The binder covers a surface of a DUF3365 domain-containing protein from a Nitrospinota bacterium where helices, a few strands and a cysteine-bearing segment come together, mixing nonpolar side chains with lysines and arginines. The binder is a 64-residue helical minibinder. Every structure and outcome here is computed, so prediction, not experiment, decides each verdict.

Target sequence: MRHSLIAVGMAFFVAAGAAGAETTKEAALAKAQGMVKQLGSGLKTELQAAIKTSGFDGAVTACGDIAVARADQISEESDAMIHRVSLKLRNPANAPDDYEKGKLEQMDKDLAAGALKEAYVEVVEENGAKSLRFLKPILTNALCLNCHGSEAKIRPEVASALSRLYPDDKARGYEENQVRGAFSVSVPMGR

Starting binder: MNFDDVFSEREVQFMNEYVKYRDEGSELSLFEIAEKYGFEDFESEEELREFAEAEIILYNAVQL

Backbone model:
Amino acid sequence: MRHSLIAVGMAFFVAAGAAGAETTKEAALAKAQGMVKQLGSGLKTELQAAIKTSGFDGAVTACGDIAVARADQISEESDAMIHRVSLKLRNPANAPDDYEKGKLEQMDKDLAAGALKEAYVEVVEENGAKSLRFLKPILTNALCLNCHGSEAKIRPEVASALSRLYPDDKARGYEENQVRGAFSVSVPMGR
Amino acid sequence: MNFDDVFSEREVQFMNEYVKYRDEGSELSLFEIAEKYGFEDFESEEELREFAEAEIILYNAVQL
Repeated sequence: MRHSLIAVGMAFFVAAGAAGAETTKEAALAKAQGMVKQLGSGLKTELQAAIKTSGFDGAVTACGDIAVARADQISEESDAMIHRVSLKLRNPANAPDDYEKGKLEQMDKDLAAGALKEAYVEVVEENGAKSLRFLKPILTNALCLNCHGSEAKIRPEVASALSRLYPDDKARGYEENQVRGAFSVSVPMGR
Repeated sequence: MNFDDVFSEREVQFMNEYVKYRDEGSELSLFEIAEKYGFEDFESEEELREFAEAEIILYNAVQL
């Protein structure tokens, strides 16, 4: 009797634990925030290693591919999706879907109105499956202009590398306090 | 937005002051700027300049 109740309780609890795919908005949000941090820390580590191995030019050359590969790895490990998106593309891999594009356009409007949010968070439902969509704006500051500013602000070595890697680069000519993109995370929440 | 958990406040402050030093000038030497934010153990200004420029590229690459 006591073993059967414990087994039933443990089986139900294990099933509920295994159905931890039934994720609260708060848990999904924390996961999304963690994935953004994980991507940033991983990129910093890998690019620092590339600088040590191949110097400044090696780091600039490798940064786009490293970023995509790291985001894909984190997505696979997390059973979620993370990538970076922008309306003005440098790396074509950063092309937004329709939902992300709408949010990036909303960010531009919100910034102009002095109402830009630190994050844009929604639970969306499609075919009975819920997911959390999390977008975190990337604002330009003075540091960003070293790679995304006018031609006068971008170092010649950086400009040369960008022209080789991204001949159709649109992610230039920014000024401070503009949205240049977002981190985009999609976390499945279950049914 | 910056990555407060990826780049510390002192790293960001150092990068901002370095850019001002590089582009506008400063009353402080580059070694003094680095020391102000706790970046020590550089053998030359060239090494420190390379470090600062690499950090700026990292900052941009990590964000987008």

Each design is made from the best one so far, called the parent, and compared with it. Changes always refer to binder residues.

E27D is expected to leave binding as is. Position 27 lies in a loop, and neither glutamate nor the shorter aspartate keeps a steady contact with the target. The starting binder remains the parent.

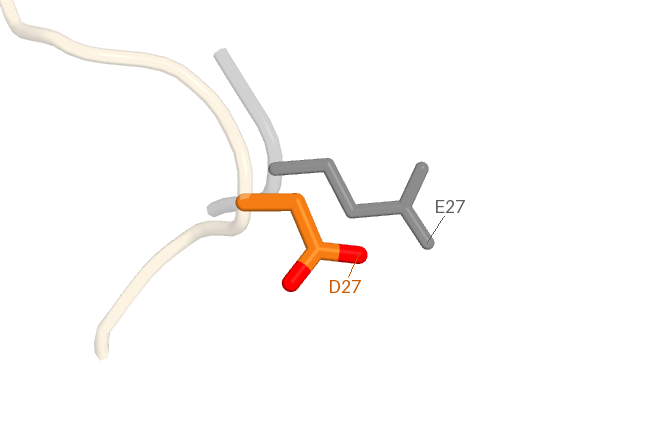
E27D, with no target residue near enough to draw; close-ups show the old side chain in gray, the new one in orange and target residues in blue. Dashes in these pictures mark polar contacts in a single prediction; some don't hold up in repeat predictions, and the text doesn't count them.

What Y59W produces, in the prediction, is unaltered binding. The tyrosine, in helix 3, hydrogen-bonds to target N141 and rests against L143. Tryptophan gives up that bond but lies against target N141, L143 and C144, while binder N60 loses its contact with C144. The gains and losses may cancel, and the change is not kept.

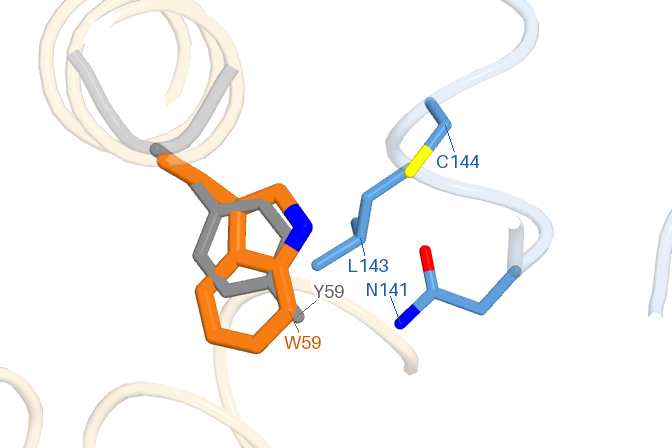
Y59W beside target N141, L143 and C144.

The F7L/E11D/V62K variant is predicted to bind the target worse. In the parent, all three positions meet target K44: loop residue F7 leans on it, E11 in helix 1 forms a salt bridge with it, and V62 in helix 3 nestles against it and target G40 and L43. The variant cannot be placed reliably, so its contacts are unknown. A lysine in valine's snug site, next to another positive charge, is a plausible culprit, but the changes cannot be separated. All are dropped.

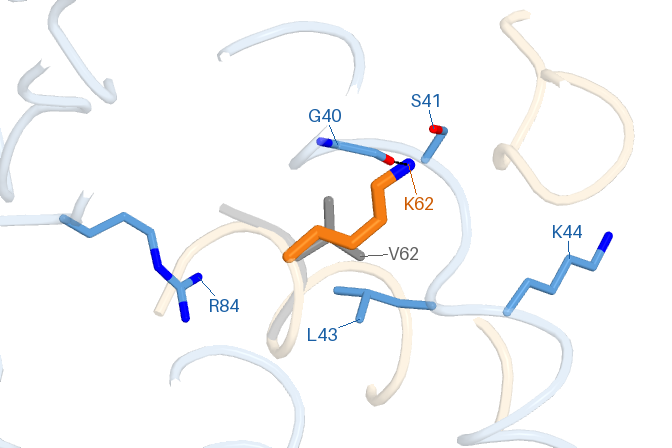
V62K with target G40, S41, L43, K44 and R84.

Swap in A61F/Q63H and predicted binding ends up stronger. Both positions are near the end of helix 3. Alanine 61 touches target C63, whereas phenylalanine also reaches L43, L47 and A67 and keeps the backbone hydrogen bond to target R84. At binder position 63, histidine trades contact with target I138 for C144. The added nonpolar contact could explain the gain, though neither change is tested alone. This design becomes the parent.

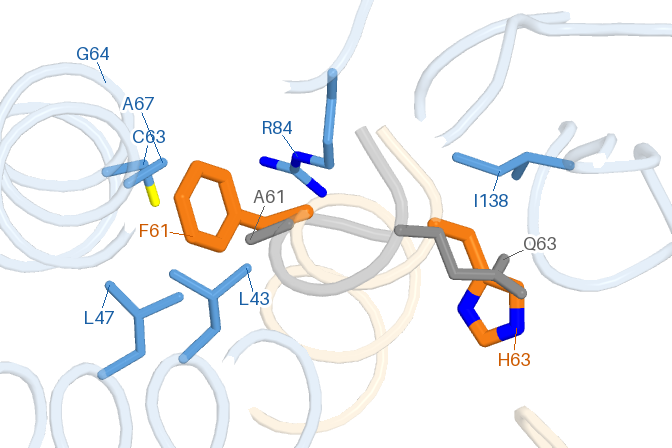
A61F/Q63H among target L43, L47, C63, A67, R84 and I138.

L58P/L64M probably impairs binding, and the computed loss is large. L58, in helix 3, lies against target K44, L47 and Q48. The terminal L64 contacts target R84, I138 and R180, and its backbone hydrogen-bonds to H148 and R180. No trustworthy arrangement emerges for the variant. Proline lacks the amide hydrogen a helix needs and may distort helix 3, although methionine could also contribute. The parent stays.

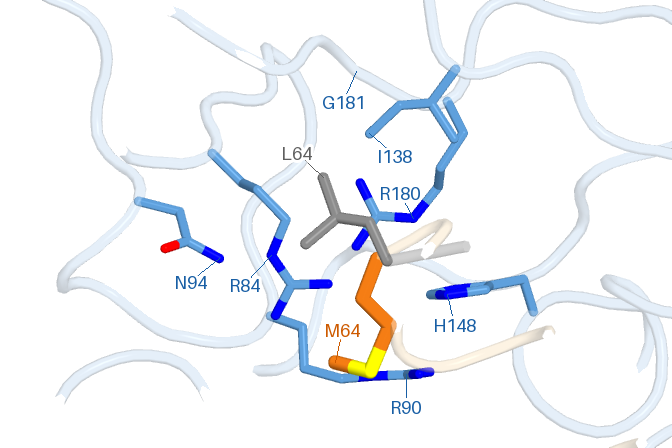
L64M with nearby target residues, including R84, I138, H148 and R180.

F7E is expected to weaken binding. The phenylalanine rests on target K44, while glutamate finds no lasting partner. An acid near a lysine may look attractive, but lysine also has a long hydrocarbon stem, and covering that stem seems to be this loop position's job. F7 is retained.

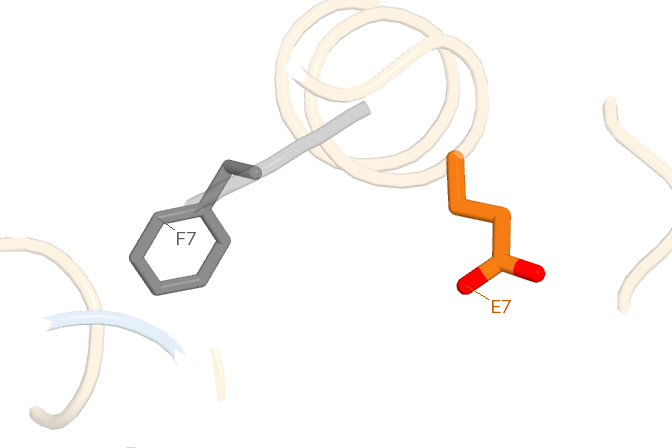
F7E, with the old binder overlaid on the new pose and no target residue close enough to draw.

What M1T produces is essentially unchanged predicted binding. The binder's first residue exchanges contact with target K136 for contact with K37, suggesting that this chain end can settle against either lysine. The change is not carried forward.

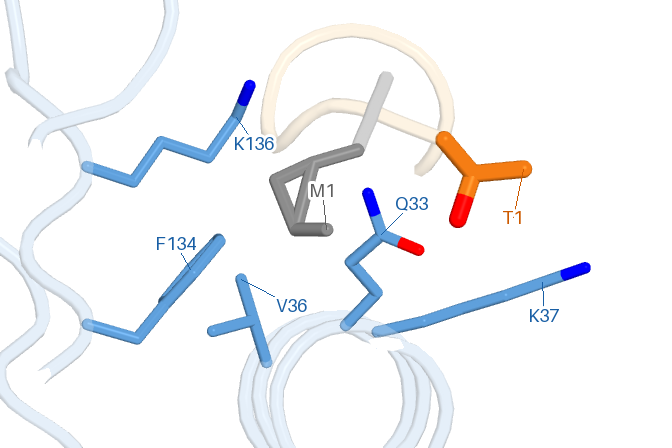
M1T near target Q33, V36, K37, F134 and K136.

The V12S/I56M/L58G variant is modelled as binding the target far worse. In the parent, V12 in helix 1 only grazes target L143, I56 in helix 3 touches target N146, and L58 covers target K44, L47 and Q48. The variant's placement is too uncertain to read. Glycine removes the leucine side chain and tends to loosen helices, so it is a reasonable suspect. Both designs that replace L58 fare badly, but each carries other changes. The parent is unchanged.

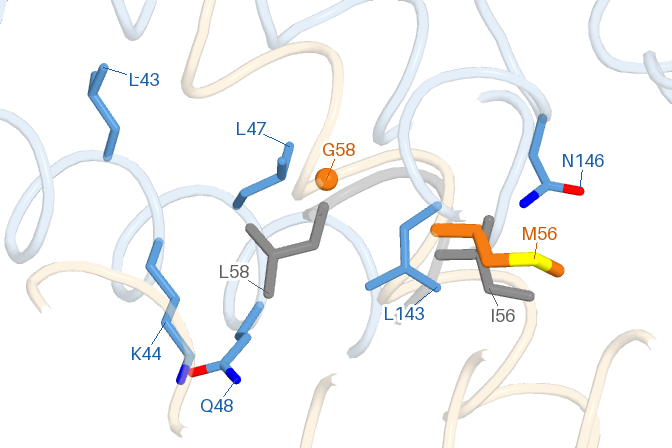
L58G and I56M with target L43, K44, L47, Q48, L143 and N146.

Swap in M15I/R22S/L64Q and the binder ends up far weaker in the prediction. In the parent's helix 1, M15 contacts target L143, and R22 hydrogen-bonds to target N146 while lying near the like-charged R155. Serine would remove that repulsion but probably also the hydrogen bond, and glutamine puts a polar group where binder L64 meets target I138. With no dependable model of this complex, the loss cannot be assigned to any one change, and none is kept.

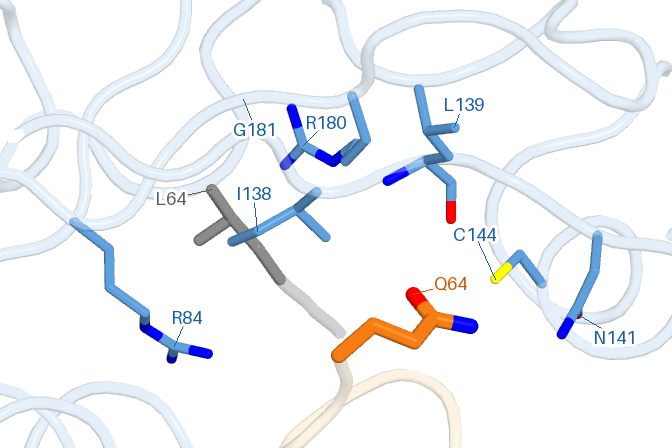
L64Q, with the variant overlaid on the parent's pose, near target R84, I138, C144 and R180.

V19M/A52G/F61A probably improves binding, according to the prediction. Valine 19 in helix 1 just brushes target L143 and N146, while the longer methionine settles against A142 and L143. Position 52 in helix 3 has no steady contact before or after. Returning position 61 to alanine gives up the ring's contacts but preserves the backbone bond to target R84. Methionine's reach is an appealing explanation, though it is not isolated, and the phenylalanine is evidently dispensable in this combination. This design, still carrying H63, becomes the parent.

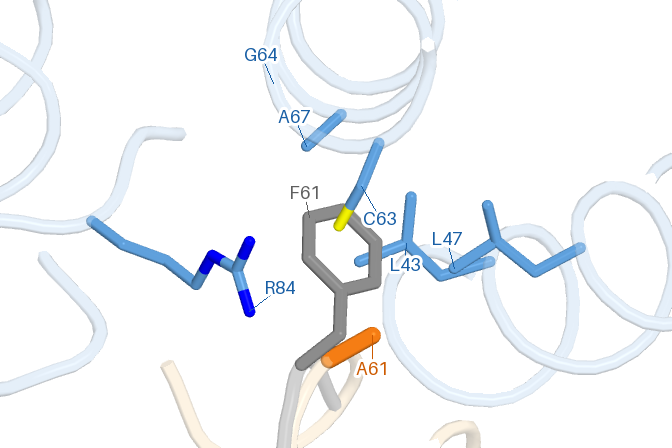
F61A with target L43, L47, C63, G64, A67 and R84.

L64V is expected to weaken binding. Valine touches target C144, H148 and R180, but loses leucine's contacts with R84 and I138 and the backbone hydrogen bonds to H148 and R180. Binder I57 gains contact with target V60, which does not make up the difference. The shorter side chain seems to reseat the chain end, showing how a side-chain change can cost backbone bonds. Leucine stays.

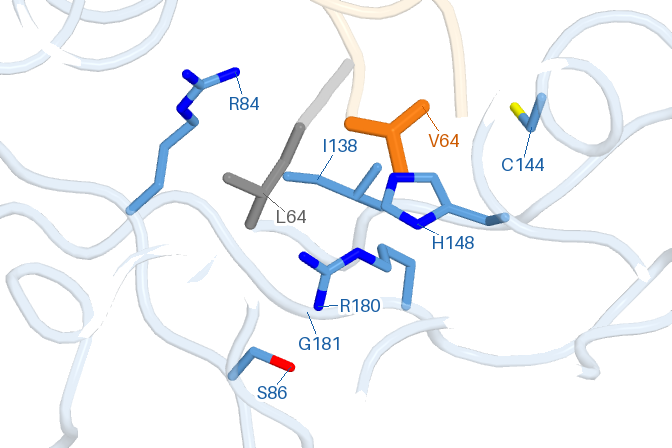
L64V among target R84, I138, C144, H148 and R180.

What E53L/A54V produces is much weaker predicted binding. E53 in helix 3 forms a salt bridge with target R155, whereas leucine cannot and lies against target F56 instead. Binder position 54 touches target I51 as either alanine or valine. The lost charge pair is the likelier cause, although valine's extra bulk and poorer fit to a helix may matter too. Both changes are discarded.

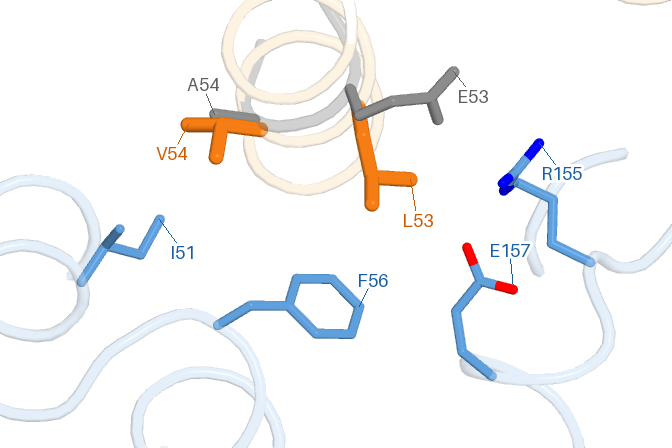
E53L/A54V beside target I51, F56, R155 and E157.

The F39Y variant is predicted to bind the target better. This loop position has no steady contact with the target, with or without the added hydroxyl. Elsewhere, binder F3 gains contacts with target G40 and K136, so the effect may be indirect, but the contacts do not reveal how it arises. This design becomes the parent.

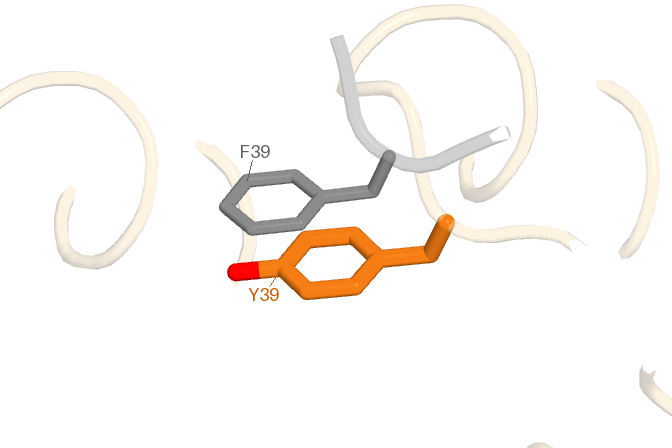
F39Y, with no target residue near enough to be shown.

Swap in N60L and modelled binding ends up far weaker. The asparagine, in helix 3, hydrogen-bonds to the backbone of target L143 and sits against C144 and C147. Leucine is similar in size and touches target N146 and C147, but its side chain cannot make that bond. The binder shifts: its I57, L58 and Y59 gain contacts while M1 and F3 lose some. The asparagine's bond probably helps hold the binder in register, and N60 is retained.

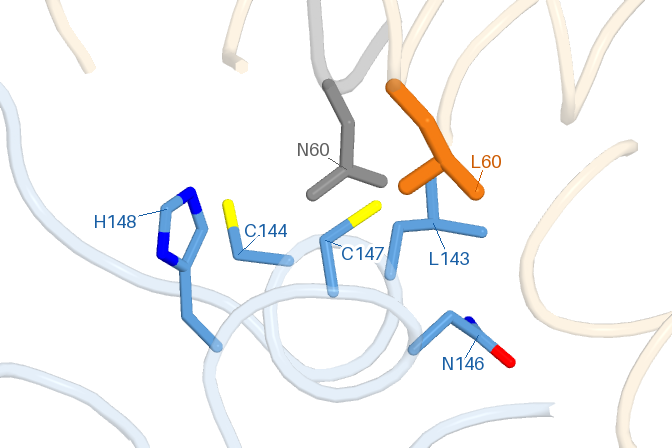
N60L with target L143, C144, N146, C147 and H148.

E55D probably makes no difference to binding, as computed. The glutamate in helix 3 only skims target Q48, and aspartate has no steady contact, so there appears to be little to lose. The parent stands.

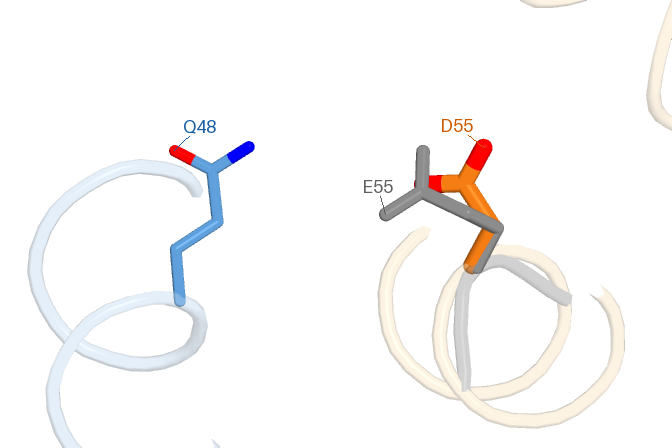
E55D beside target Q48.

F3W is expected to leave binding about where it is. In the binder's opening loop, phenylalanine contacts target V36, G40, K136 and F183. Tryptophan exchanges G40 for I138 and keeps the rest. This patch seems to accept either aromatic ring without rewarding the larger one, and the change is not kept.

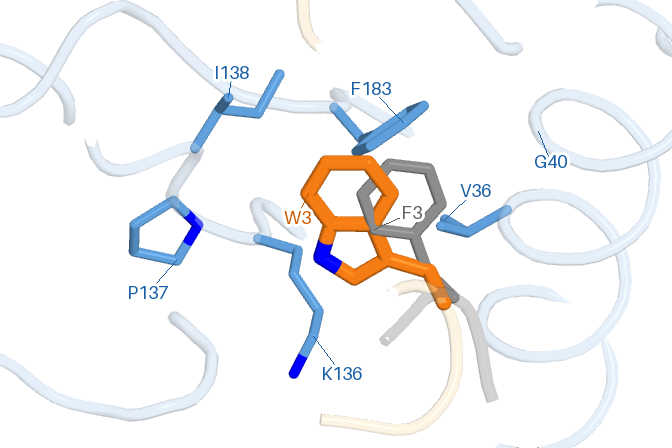
F3W among target V36, G40, K136, I138 and F183.

What V62A produces is a large drop in predicted binding. Valine fits against target G40, L43 and K44, and its backbone hydrogen-bonds to target R84. Alanine still touches L43 and K44 but loses G40 and the bond, and binder M1 leaves target K37. Glycine leaves a hollow on a helix face, and valine plausibly fills the one at G40, steadying the backbone beside R84. V62 stays.

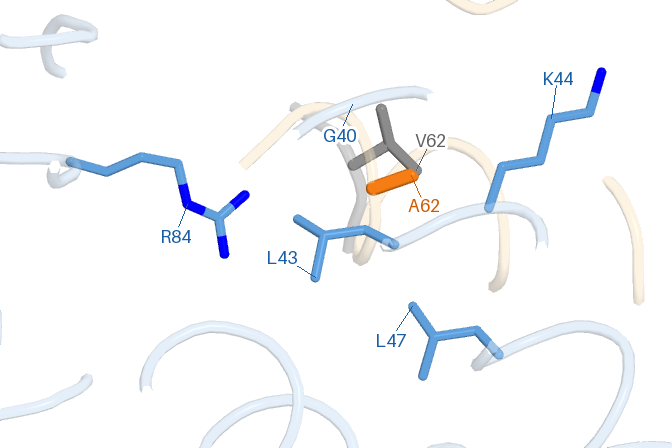
V62A with target G40, L43, K44, L47 and R84.

The A61L variant is predicted to bind the target worse. Leucine keeps the backbone bond to target R84 and adds contacts with target L47, A59, V60 and C63, while binder L58 gains target I51. However, binder M1, F3 and A54 lose contact with target K37, V36 and I51, respectively. Size alone is a doubtful explanation, since phenylalanine here was part of an earlier improvement. In this parent, leucine's local gains may come at the expense of fit elsewhere. Alanine is retained.

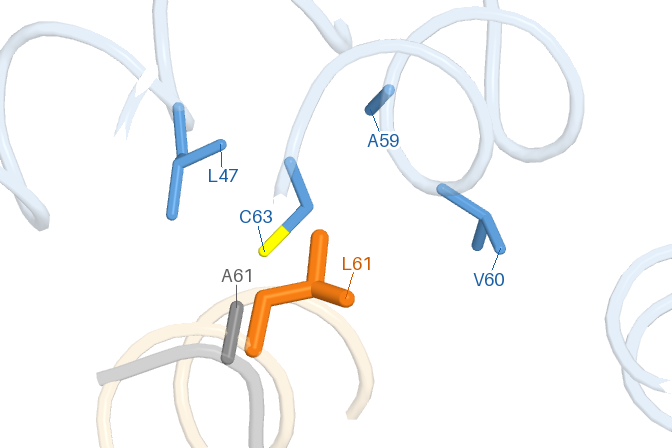
A61L beside target L47, A59, V60 and C63.

The best design overall carries V19M/F39Y/A52G/Q63H relative to the start. It is predicted to bind far better than the starting binder, and its interface is modelled with confidence.

Final binder: MNFDDVFSEREVQFMNEYMKYRDEGSELSLFEIAEKYGYEDFESEEELREFGEAEIILYNAVHL

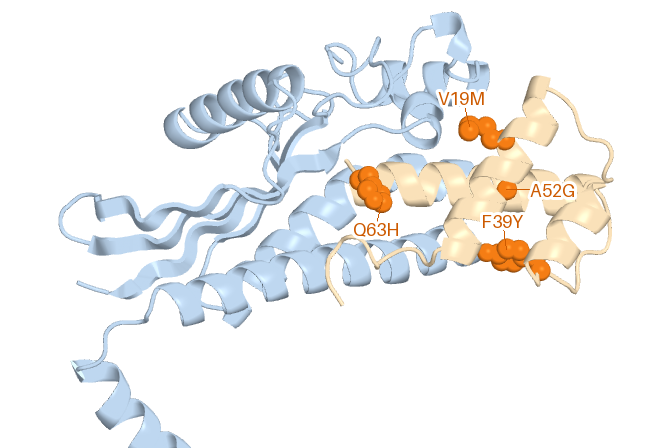
The whole final complex, with the target in pale blue, the binder in pale orange and the side chains that differ from the start as orange spheres.

Against this target, the predictions favor an interface carried by binder helix 3 and the chain end after it. Single changes give the clearest evidence: asparagine at 60 to bond with the backbone of target L143, valine at 62 to fit against target G40, L43 and K44, and leucine at 64 to reach target R84 and I138 while its backbone bonds to H148 and R180. Alanine suffices at binder position 61. Combined changes suggest, less firmly, keeping leucine at 58, glutamate at 53 opposite target R155, and methionine at 19 against target A142 and L143.

In the binder's loops, the predictions favor phenylalanine over glutamate at 7, accept either phenylalanine or tryptophan at 3, and prefer tyrosine at 39 for reasons the contacts leave open. The changes tried at 1, 27, 55 and 59 make little difference. The things to avoid are shrinking 62 or 64, replacing the polar side chain at 60 with a nonpolar one, and putting leucine at 61, and probably also a charge at 62, a helix breaker at 58 or loss of the acid at 53. Extra contacts at one position do not ensure better predicted binding, so check what the rest of the interface gives up.